# Fitting a nanobody to an FeS cluster biogenesis protein

How does a binder cover greasy side chains while satisfying the polar groups scattered among them? That is the problem posed by this site on an FeS cluster biogenesis domain-containing protein from a Eubacteriaceae bacterium, whose strands and loops mix aromatic and aliphatic residues with charged ones.

The target sequence: MNINISQQTNDYLKKKNINCLTLNMVIAGSGDLSGCAIPQVNYEEPSDKNRYYHTLVNNINVFIHKSAIEDDIKLEFVLRKFLFYTYVDVEGIKIL

The starting nanobody (VHH): QVKLEESGGGSVQTGGSLRLTCAASGRTFSIIATGWFRQAPGKEREFVSGISWSGDSTGYADSVKGRFTISRDNAKNTVDLQMNSLKPEDTAIYYCAAHVKTLSGGRFYLDNYWGQGTQVTVSS

A model of the two together, with the target as the first chain:
Amino acid sequence: MNINISQQTNDYLKKKNINCLTLNMVIAGSGDLSGCAIPQVNYEEPSDKNRYYHTLVNNINVFIHKSAIEDDIKLEFVLRKFLFYTYVDVEGIKIL
Amino acid sequence: QVKLEESGGGSVQTGGSLRLTCAASGRTFSIIATGWFRQAPGKEREFVSGISWSGDSTGYADSVKGRFTISRDNAKNTVDLQMNSLKPEDTAIYYCAAHVKTLSGGRFYLDNYWGQGTQVTVSS
């Protein structure tokens, strides 16, 4: 398992005093993606921690929902912007 | 797959107030952020306000700060724009837009969806 946080993301998390990244896989409720798991990142520790792989990356508590984990998985947390809104996203999740 | 419908537009006098609502249906949990844009006759569409799906982040164009307030209601799956102290220059068609994560070919992509727009007219 390889979990990276991009430099831009590290800088953003430090600036905002954020010390947690949680990766969830959320099931789509309707439409063309119904039944598909969609990756979602937030900055809160999960309440049900036993469903997550937990590790420390650059002093950031990273929680990965076990449903996102595959053999030889490589994940990278990246910084994205949409107009006023800056958020952390994840790359490396593939659904077949 | 995401459908956006605006409501609450209309005519009001200078200094008046209106509240716009954007109702989303479909895959609303795949929405990353929702925003309001406006386009006056003969002008380019411009950003007005936006809010993240979590509600933790909001943004406003300088021309509307202090007069407009964006909010969301998860129970109703709506995003509202409260517009106070309206001026004639606020006259425009107001569009709701959503920044969305989509899935194609086993990969996730970012995309935007737009509503049909609602007219706001502010008379002197």

Every structure and binding outcome here comes from computation rather than experiment. Residues are numbered sequentially along each chain, not by an antibody scheme. Substitutions are made in the working design, the best nanobody so far, which at first is the starting one.

## Leucine 110 to tyrosine

Does a tyrosine in place of this CDR3 leucine help? It is predicted to be harmful, and leucine stays. Both side chains lie against the target's Arg80, and tyrosine adds a hydrogen bond to the target's Asp89. However, the binder's Lys101 loses its hydrogen bond to the target backbone at Pro39, so the ring may disturb more than its hydroxyl repays.

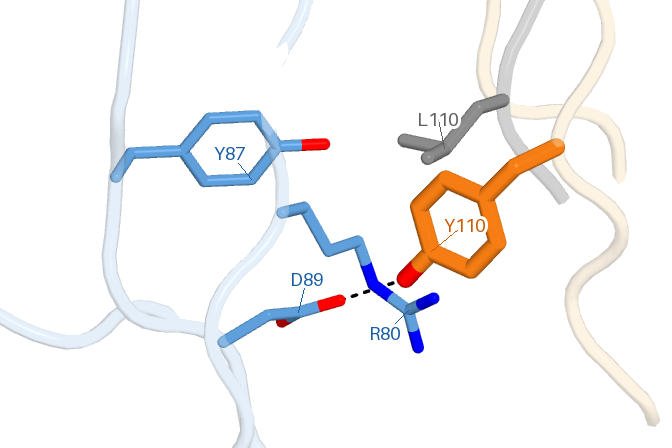
Leucine 110 to tyrosine, with the old side chain gray, the new one orange, and the target's Arg80, Tyr87 and Asp89 blue. Dashes in these pictures mark polar contacts in a single prediction; some don't hold up in repeat predictions, and the text doesn't count them.

## Arginine 27 to tyrosine, serine 57 to leucine, glycine 106 to phenylalanine

What if each CDR becomes more hydrophobic? Predicted affinity falls, and the substitutions are dropped. In the working design, Arg27 meets the target's Asp32, Ser57 meets its Tyr85, and Gly106 shares a backbone hydrogen bond with its Ile95. The new design cannot be placed reliably, so the contacts do not identify a culprit.

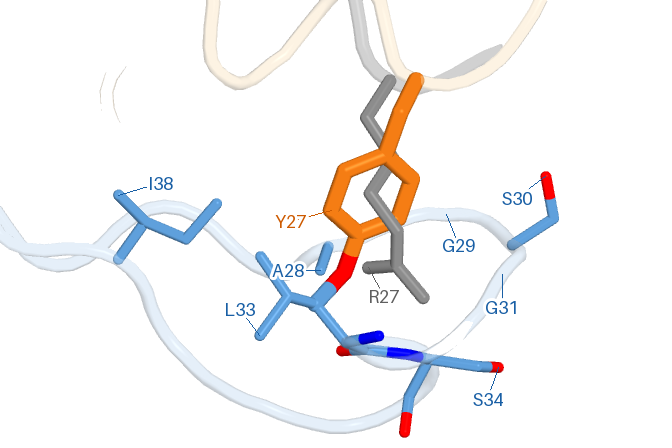
Arginine 27 to tyrosine, with target residues including Gly29, Ser30 and Leu33.

## Phenylalanine 29 to valine, glycine 59 to glutamate

How does a smaller CDR1 side chain combine with a new acid in CDR2? The pair is predicted to be neutral and is not kept. Position 29 trades the target's Gly29 for its Leu33 and Ile38, while Glu59 rests on the target's Phe84, which glycine only grazes. Losses may offset these gains: the binder's Phe47 leaves the target's Leu83, and its Lys101 gives up the hydrogen bond to the target's Pro39.

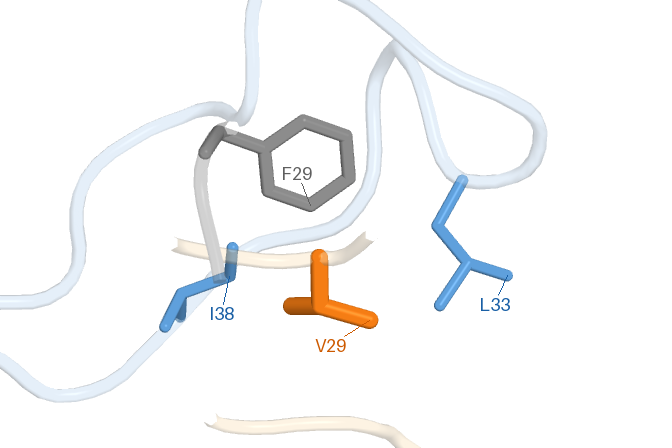
Phenylalanine 29 to valine by the target's Leu33 and Ile38, with the old binder laid onto the new pose.

## Histidine 99 to arginine, phenylalanine 108 to tyrosine

Can CDR3 use an extra charge and a hydroxyl? This design is expected to be a far weaker binder and is set aside. Beforehand, His99 touches the target's Phe82 and hydrogen-bonds to its Tyr87, while Phe108 sits among the target's Ile38, Pro39 and Ile95. Afterward, no dependable complex emerges. A long, charged arginine may suit the histidine's aromatic surroundings poorly, but this design cannot separate the two substitutions.

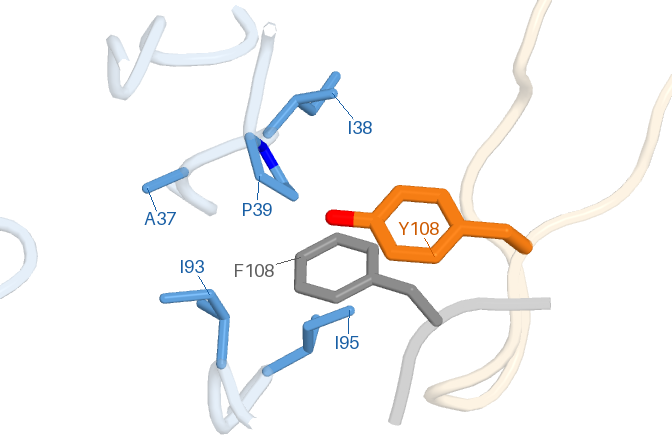
Phenylalanine 108 to tyrosine, with the target's Ala37, Ile38, Pro39, Ile93 and Ile95.

## Serine 57 to tryptophan

What does a large ring do in place of this CDR2 serine? The nanobody is predicted to bind better and becomes the working design. Serine reaches only the target's Tyr85, whereas tryptophan spans both Phe84 and Tyr85, probably because its broad indole can bury more of these neighboring rings.

The binder's Asp56 also gains contact and a hydrogen bond with that tyrosine. The improvement survives the loss of contacts from the binder's Arg27, Ile32 and Leu103 to the target's Asp32, Tyr85 and Leu33, respectively.

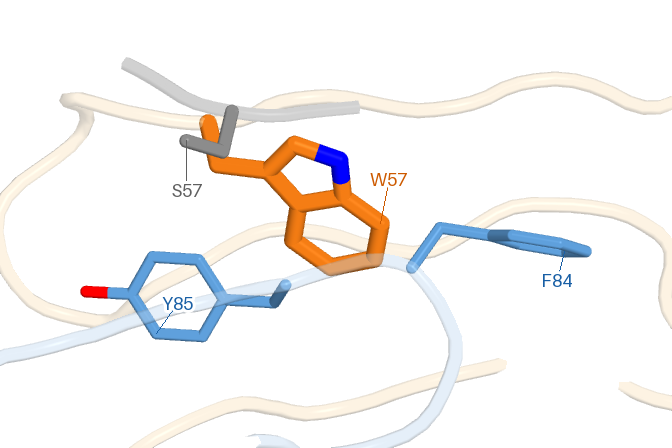
Serine 57 to tryptophan, with the target's Phe84 and Tyr85.

## Glycine 26 to proline, serine 52 to isoleucine

Does a stiffer CDR1 go well with a greasier CDR2? Predicted affinity falls sharply, and neither substitution is kept. Gly26 hydrogen-bonds backbone to backbone with the target's Ser30, and Ser52 adjoins the target's Tyr85. Proline restricts the backbone and lacks an amide hydrogen, and isoleucine might crowd the tyrosine. Without a trustworthy pose, both explanations are guesses.

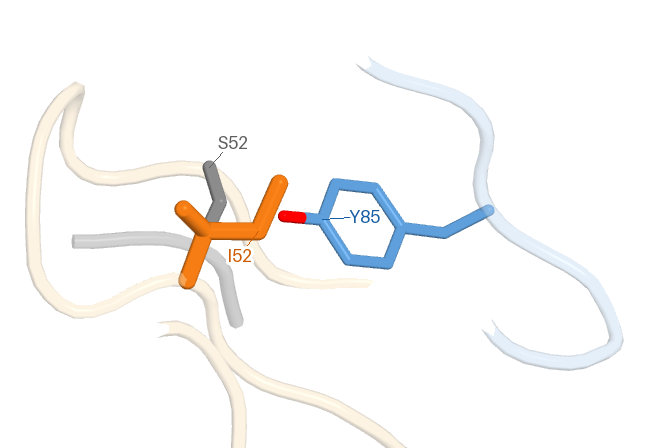
Serine 52 to isoleucine, with the target's Tyr85.

## Arginine 27 to valine, phenylalanine 108 to histidine, leucine 110 to serine

What happens when CDR1 sheds a charge and CDR3 turns more polar? The combination is predicted to be strongly deleterious and is discarded. Arg27 now only brushes the target, but Phe108 nestles among the target's Ile38, Pro39, Ile93 and Ile95, and Leu110 leans on its Arg80. Lost hydrophobic burial is a plausible cause, though the new complex is too uncertain to show it.

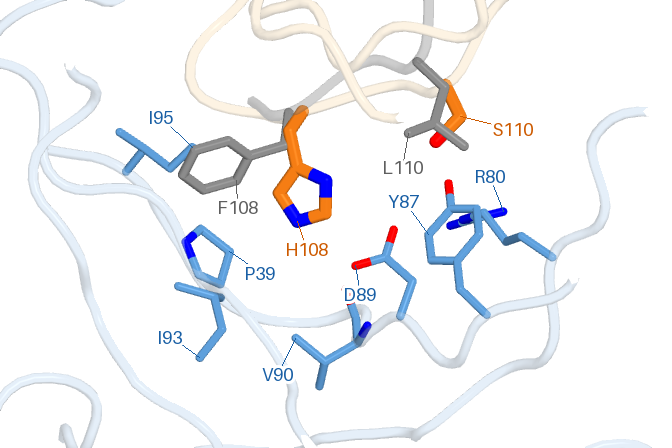
Phenylalanine 108 to histidine and leucine 110 to serine, with target residues including Pro39, Arg80 and Ile95.

## Serine 30 to isoleucine, phenylalanine 108 to tyrosine

How does tyrosine 108 fare alongside a branched CDR1 side chain? Predicted affinity rises, and both substitutions enter the working design. Ile30 keeps serine's contact with the target's Ile38 and extends to its Gln40. Tyr108 preserves the ring's hydrophobic contacts and adds a hydrogen bond to the target backbone at Ala37, while the binder's Leu103 picks up the target's Ile38.

Neither substitution can claim the gain alone. Still, tyrosine is tolerated here, which casts suspicion on Arg99 in the earlier pairing.

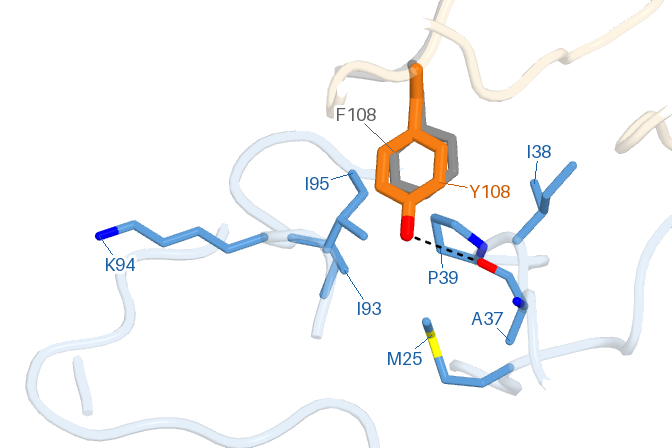
Phenylalanine 108 to tyrosine, with target residues including Ala37, Ile38, Pro39 and Ile95.

## Leucine 110 to phenylalanine

Does a ring without a hydroxyl suit position 110? The design is predicted to bind far worse, so leucine remains. Phenylalanine keeps the target's Arg80 and also touches its Asp89, and the binder's Ile32 regains the target's Tyr85. These contacts do not explain so large a drop, although covering a carboxylate with a nonpolar ring could be costly.

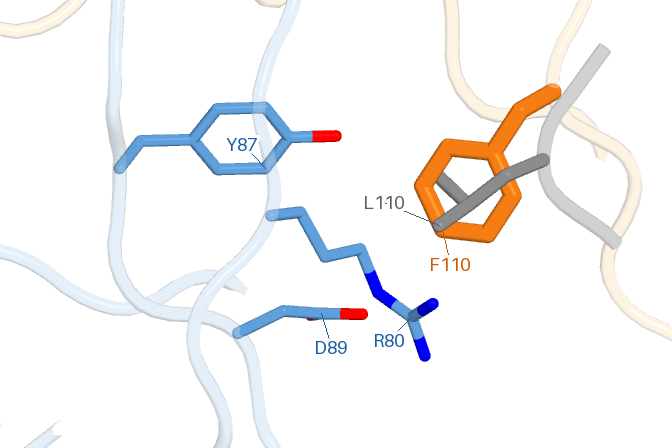
Leucine 110 to phenylalanine, with the target's Arg80, Tyr87 and Asp89.

## Phenylalanine 29 to valine, serine 52 to histidine

What if valine 29 comes with a histidine in CDR2? The pair is predicted to be very harmful and is rejected. Phe29 lies against the target's Gly29 and shares a backbone hydrogen bond with it, and Ser52 meets the target's Tyr85; the variant has no reliable placement. Since valine appears earlier in a neutral design, crowding at 52 is the likelier cause, though it is not tested alone.

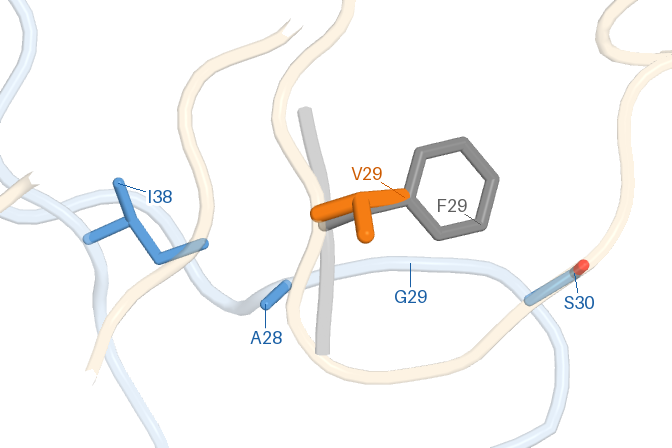
Phenylalanine 29 to valine by the target's Ala28, Gly29, Ser30 and Ile38, with the variant laid onto the earlier design's pose.

## Glycine 106 to leucine

Is anything gained by giving this CDR3 glycine a side chain? The substitution is predicted to be harmless but no improvement, and glycine stays. Leucine settles against the target's Ile95, which glycine hardly reaches. The binder's Tyr108 already touches that residue, so further cover may add little.

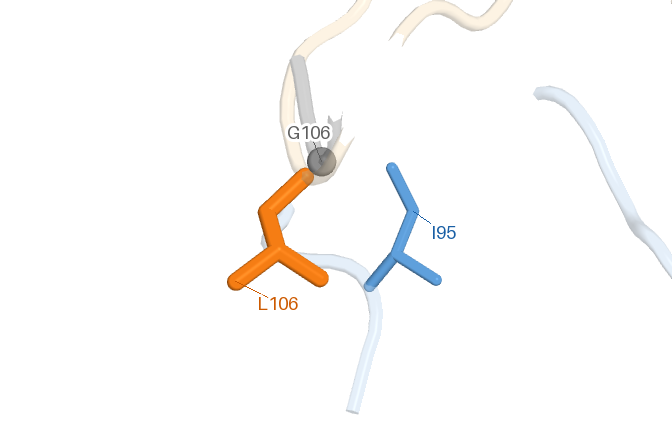
Glycine 106 to leucine, with the target's Ile95.

## Tyrosine 108 to asparagine

Can a small amide stand in for the phenol? The result is expected to be a weaker binder, and tyrosine is retained. Asparagine still touches the target's Pro39 but loses its Ile38, Ile93 and Ile95, along with the hydrogen bond to its Ala37. This hydrophobic patch appears to need the reach and surface of a large ring.

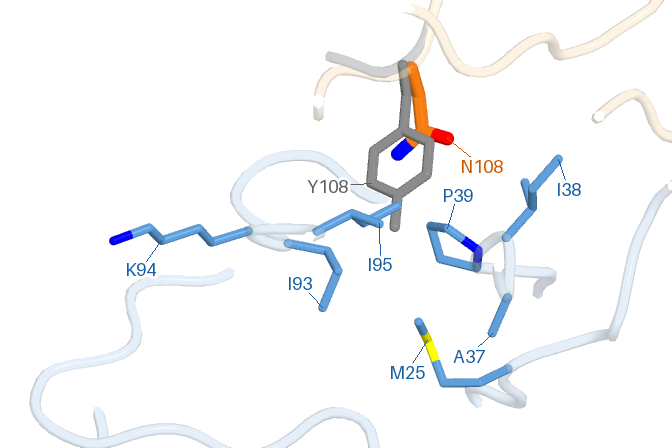
Tyrosine 108 to asparagine, with target residues including Ala37, Pro39, Ile93 and Ile95.

## Leucine 110 to proline

How does a compact, rigid residue do at 110? Predicted affinity holds about level, and the working design keeps leucine. Proline maintains contact with the target's Arg80, but the pose shifts. The binder's Arg27 gains a salt bridge, and its Thr28 a backbone hydrogen bond, to the target's Asp32.

In apparent exchange, the binder's Phe29 loses its hydrogen bond to the target's Gly29, and its Ile30 and Lys101 leave the target's Gln40 and Ile38, respectively.

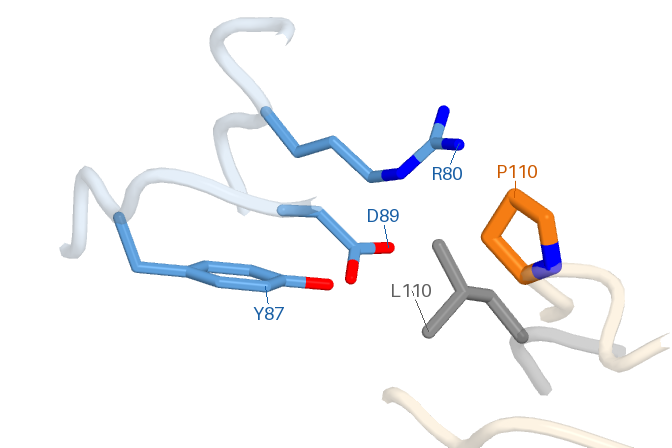
Leucine 110 to proline, with the target's Arg80, Tyr87 and Asp89.

## Tryptophan 57 to serine, asparagine 112 to aspartate

What follows from restoring serine 57 while adding an acid to CDR3? The nanobody is predicted to bind much worse, and both substitutions are dropped. Serine keeps the target's Tyr85 but loses its Phe84, and the binder's Ala33 and Asp56 let go of that tyrosine. Asp112 only skims the target's Phe82, where asparagine makes steady contact. Undoing the tryptophan's gain probably explains part of the fall, and the new charge may add to it.

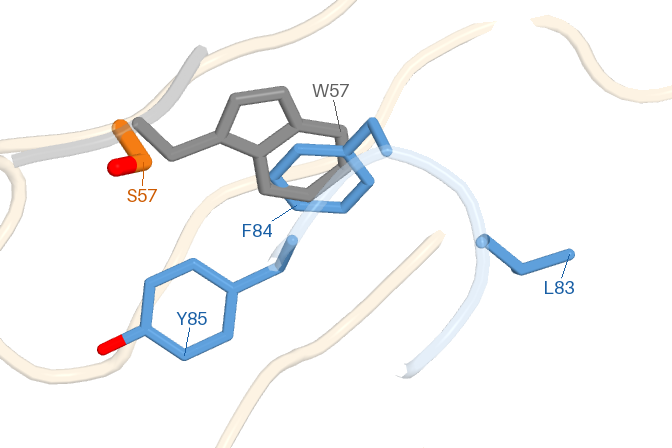
Tryptophan 57 to serine, with the target's Leu83, Phe84 and Tyr85.

## Threonine 28 to asparagine, glycine 59 to methionine, aspartate 111 to glutamate

What do two polar swaps and a new methionine achieve? Together they are predicted to be beneficial, and all join the working design. Met59 rests on the target's Phe84, whereas glycine has no lasting contact. Asn28 gives up threonine's contact with the target's Cys36 and only brushes nearby residues, and neither acid at 111 steadily engages the target. Flexible, nonpolar methionine against an aromatic ring is the most visible explanation, but its effect is not isolated.

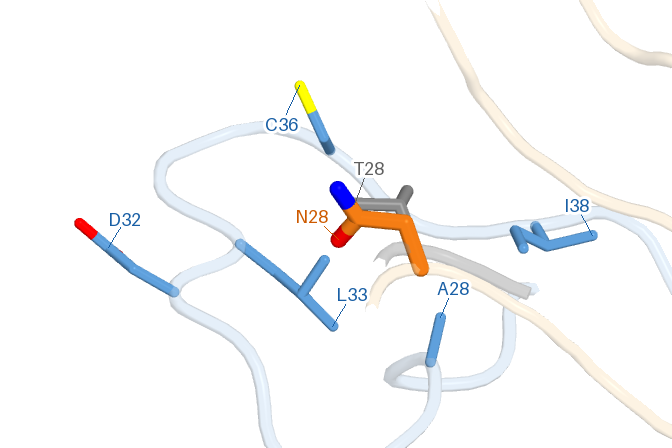
Threonine 28 to asparagine, with the target's Ala28, Asp32, Leu33, Cys36 and Ile38.

## Tryptophan 53 to phenylalanine, leucine 103 to tyrosine

Does it pay to shrink one ring and add another? The pair is predicted to be neutral and is not adopted. Either ring at 53 scarcely meets the target's Gln40. Tyr103 keeps the target's Cys36 and Ile38 but loses its Ile95, as does the binder's Tyr108, and the binder's Phe29 parts from the target's Gly29. The contacts leave unexplained why these losses cost so little.

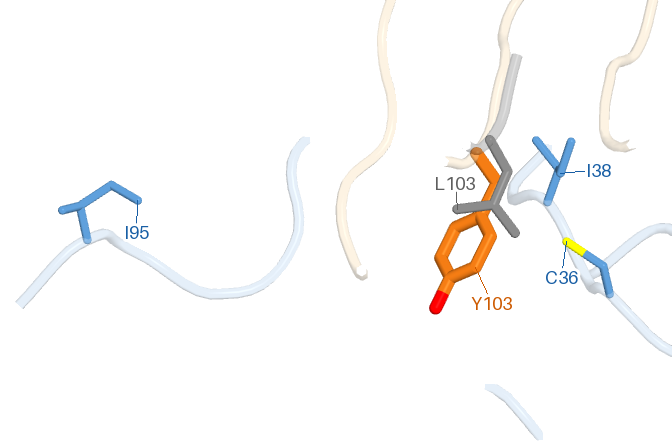
Leucine 103 to tyrosine, with the target's Cys36, Ile38 and Ile95.

## The resulting nanobody and what the target wants

The best design carries threonine 28 to asparagine, serine 30 to isoleucine, serine 57 to tryptophan, glycine 59 to methionine, phenylalanine 108 to tyrosine and aspartate 111 to glutamate. It is predicted to bind far better than the start, with moderate confidence in the modelled interface.

Its sequence: QVKLEESGGGSVQTGGSLRLTCAASGRNFIIIATGWFRQAPGKEREFVSGISWSGDWTMYADSVKGRFTISRDNAKNTVDLQMNSLKPEDTAIYYCAAHVKTLSGGRYYLENYWGQGTQVTVSS

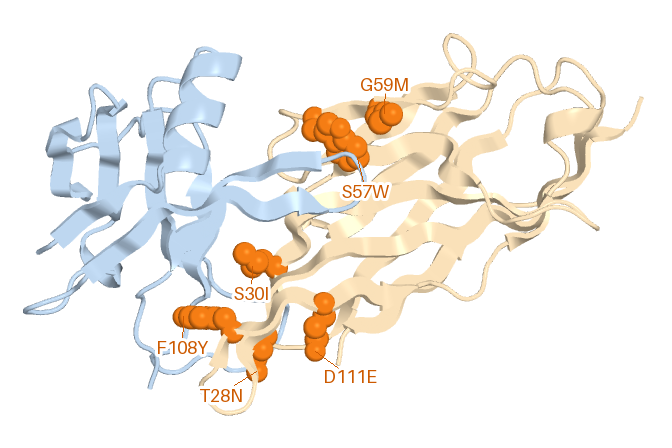
The whole final complex, with the target pale blue, the binder pale orange, and side chains that differ from the start as orange spheres.

The predictions favor covering two hydrophobic regions. The target's stretch from Phe82 to Tyr85 takes a broad aromatic at binder position 57, the only substitution shown to help by itself, and accommodates a flexible nonpolar residue at 59 alongside framework Phe37 and Phe47. The target's Ile38, Pro39, Ile93 and Ile95 take a large ring at binder position 108, where tyrosine can also bond to the backbone, with aliphatic residues nearby at 30 and 103.

The favored design also supplies polar partners: its Asp56, His99 and Lys101 pair with the target's Tyr85, Tyr87 and Asp89, respectively, and its backbone at 26 and 29 bonds to the target's Ser30 and Gly29.

In the binder, the predictions argue against aromatic rings at 110, where leucine or proline serves, and against a small polar residue at 108. More tentatively, because the evidence comes from combined substitutions, they disfavor bulk at 52, proline at 26 and arginine at 99.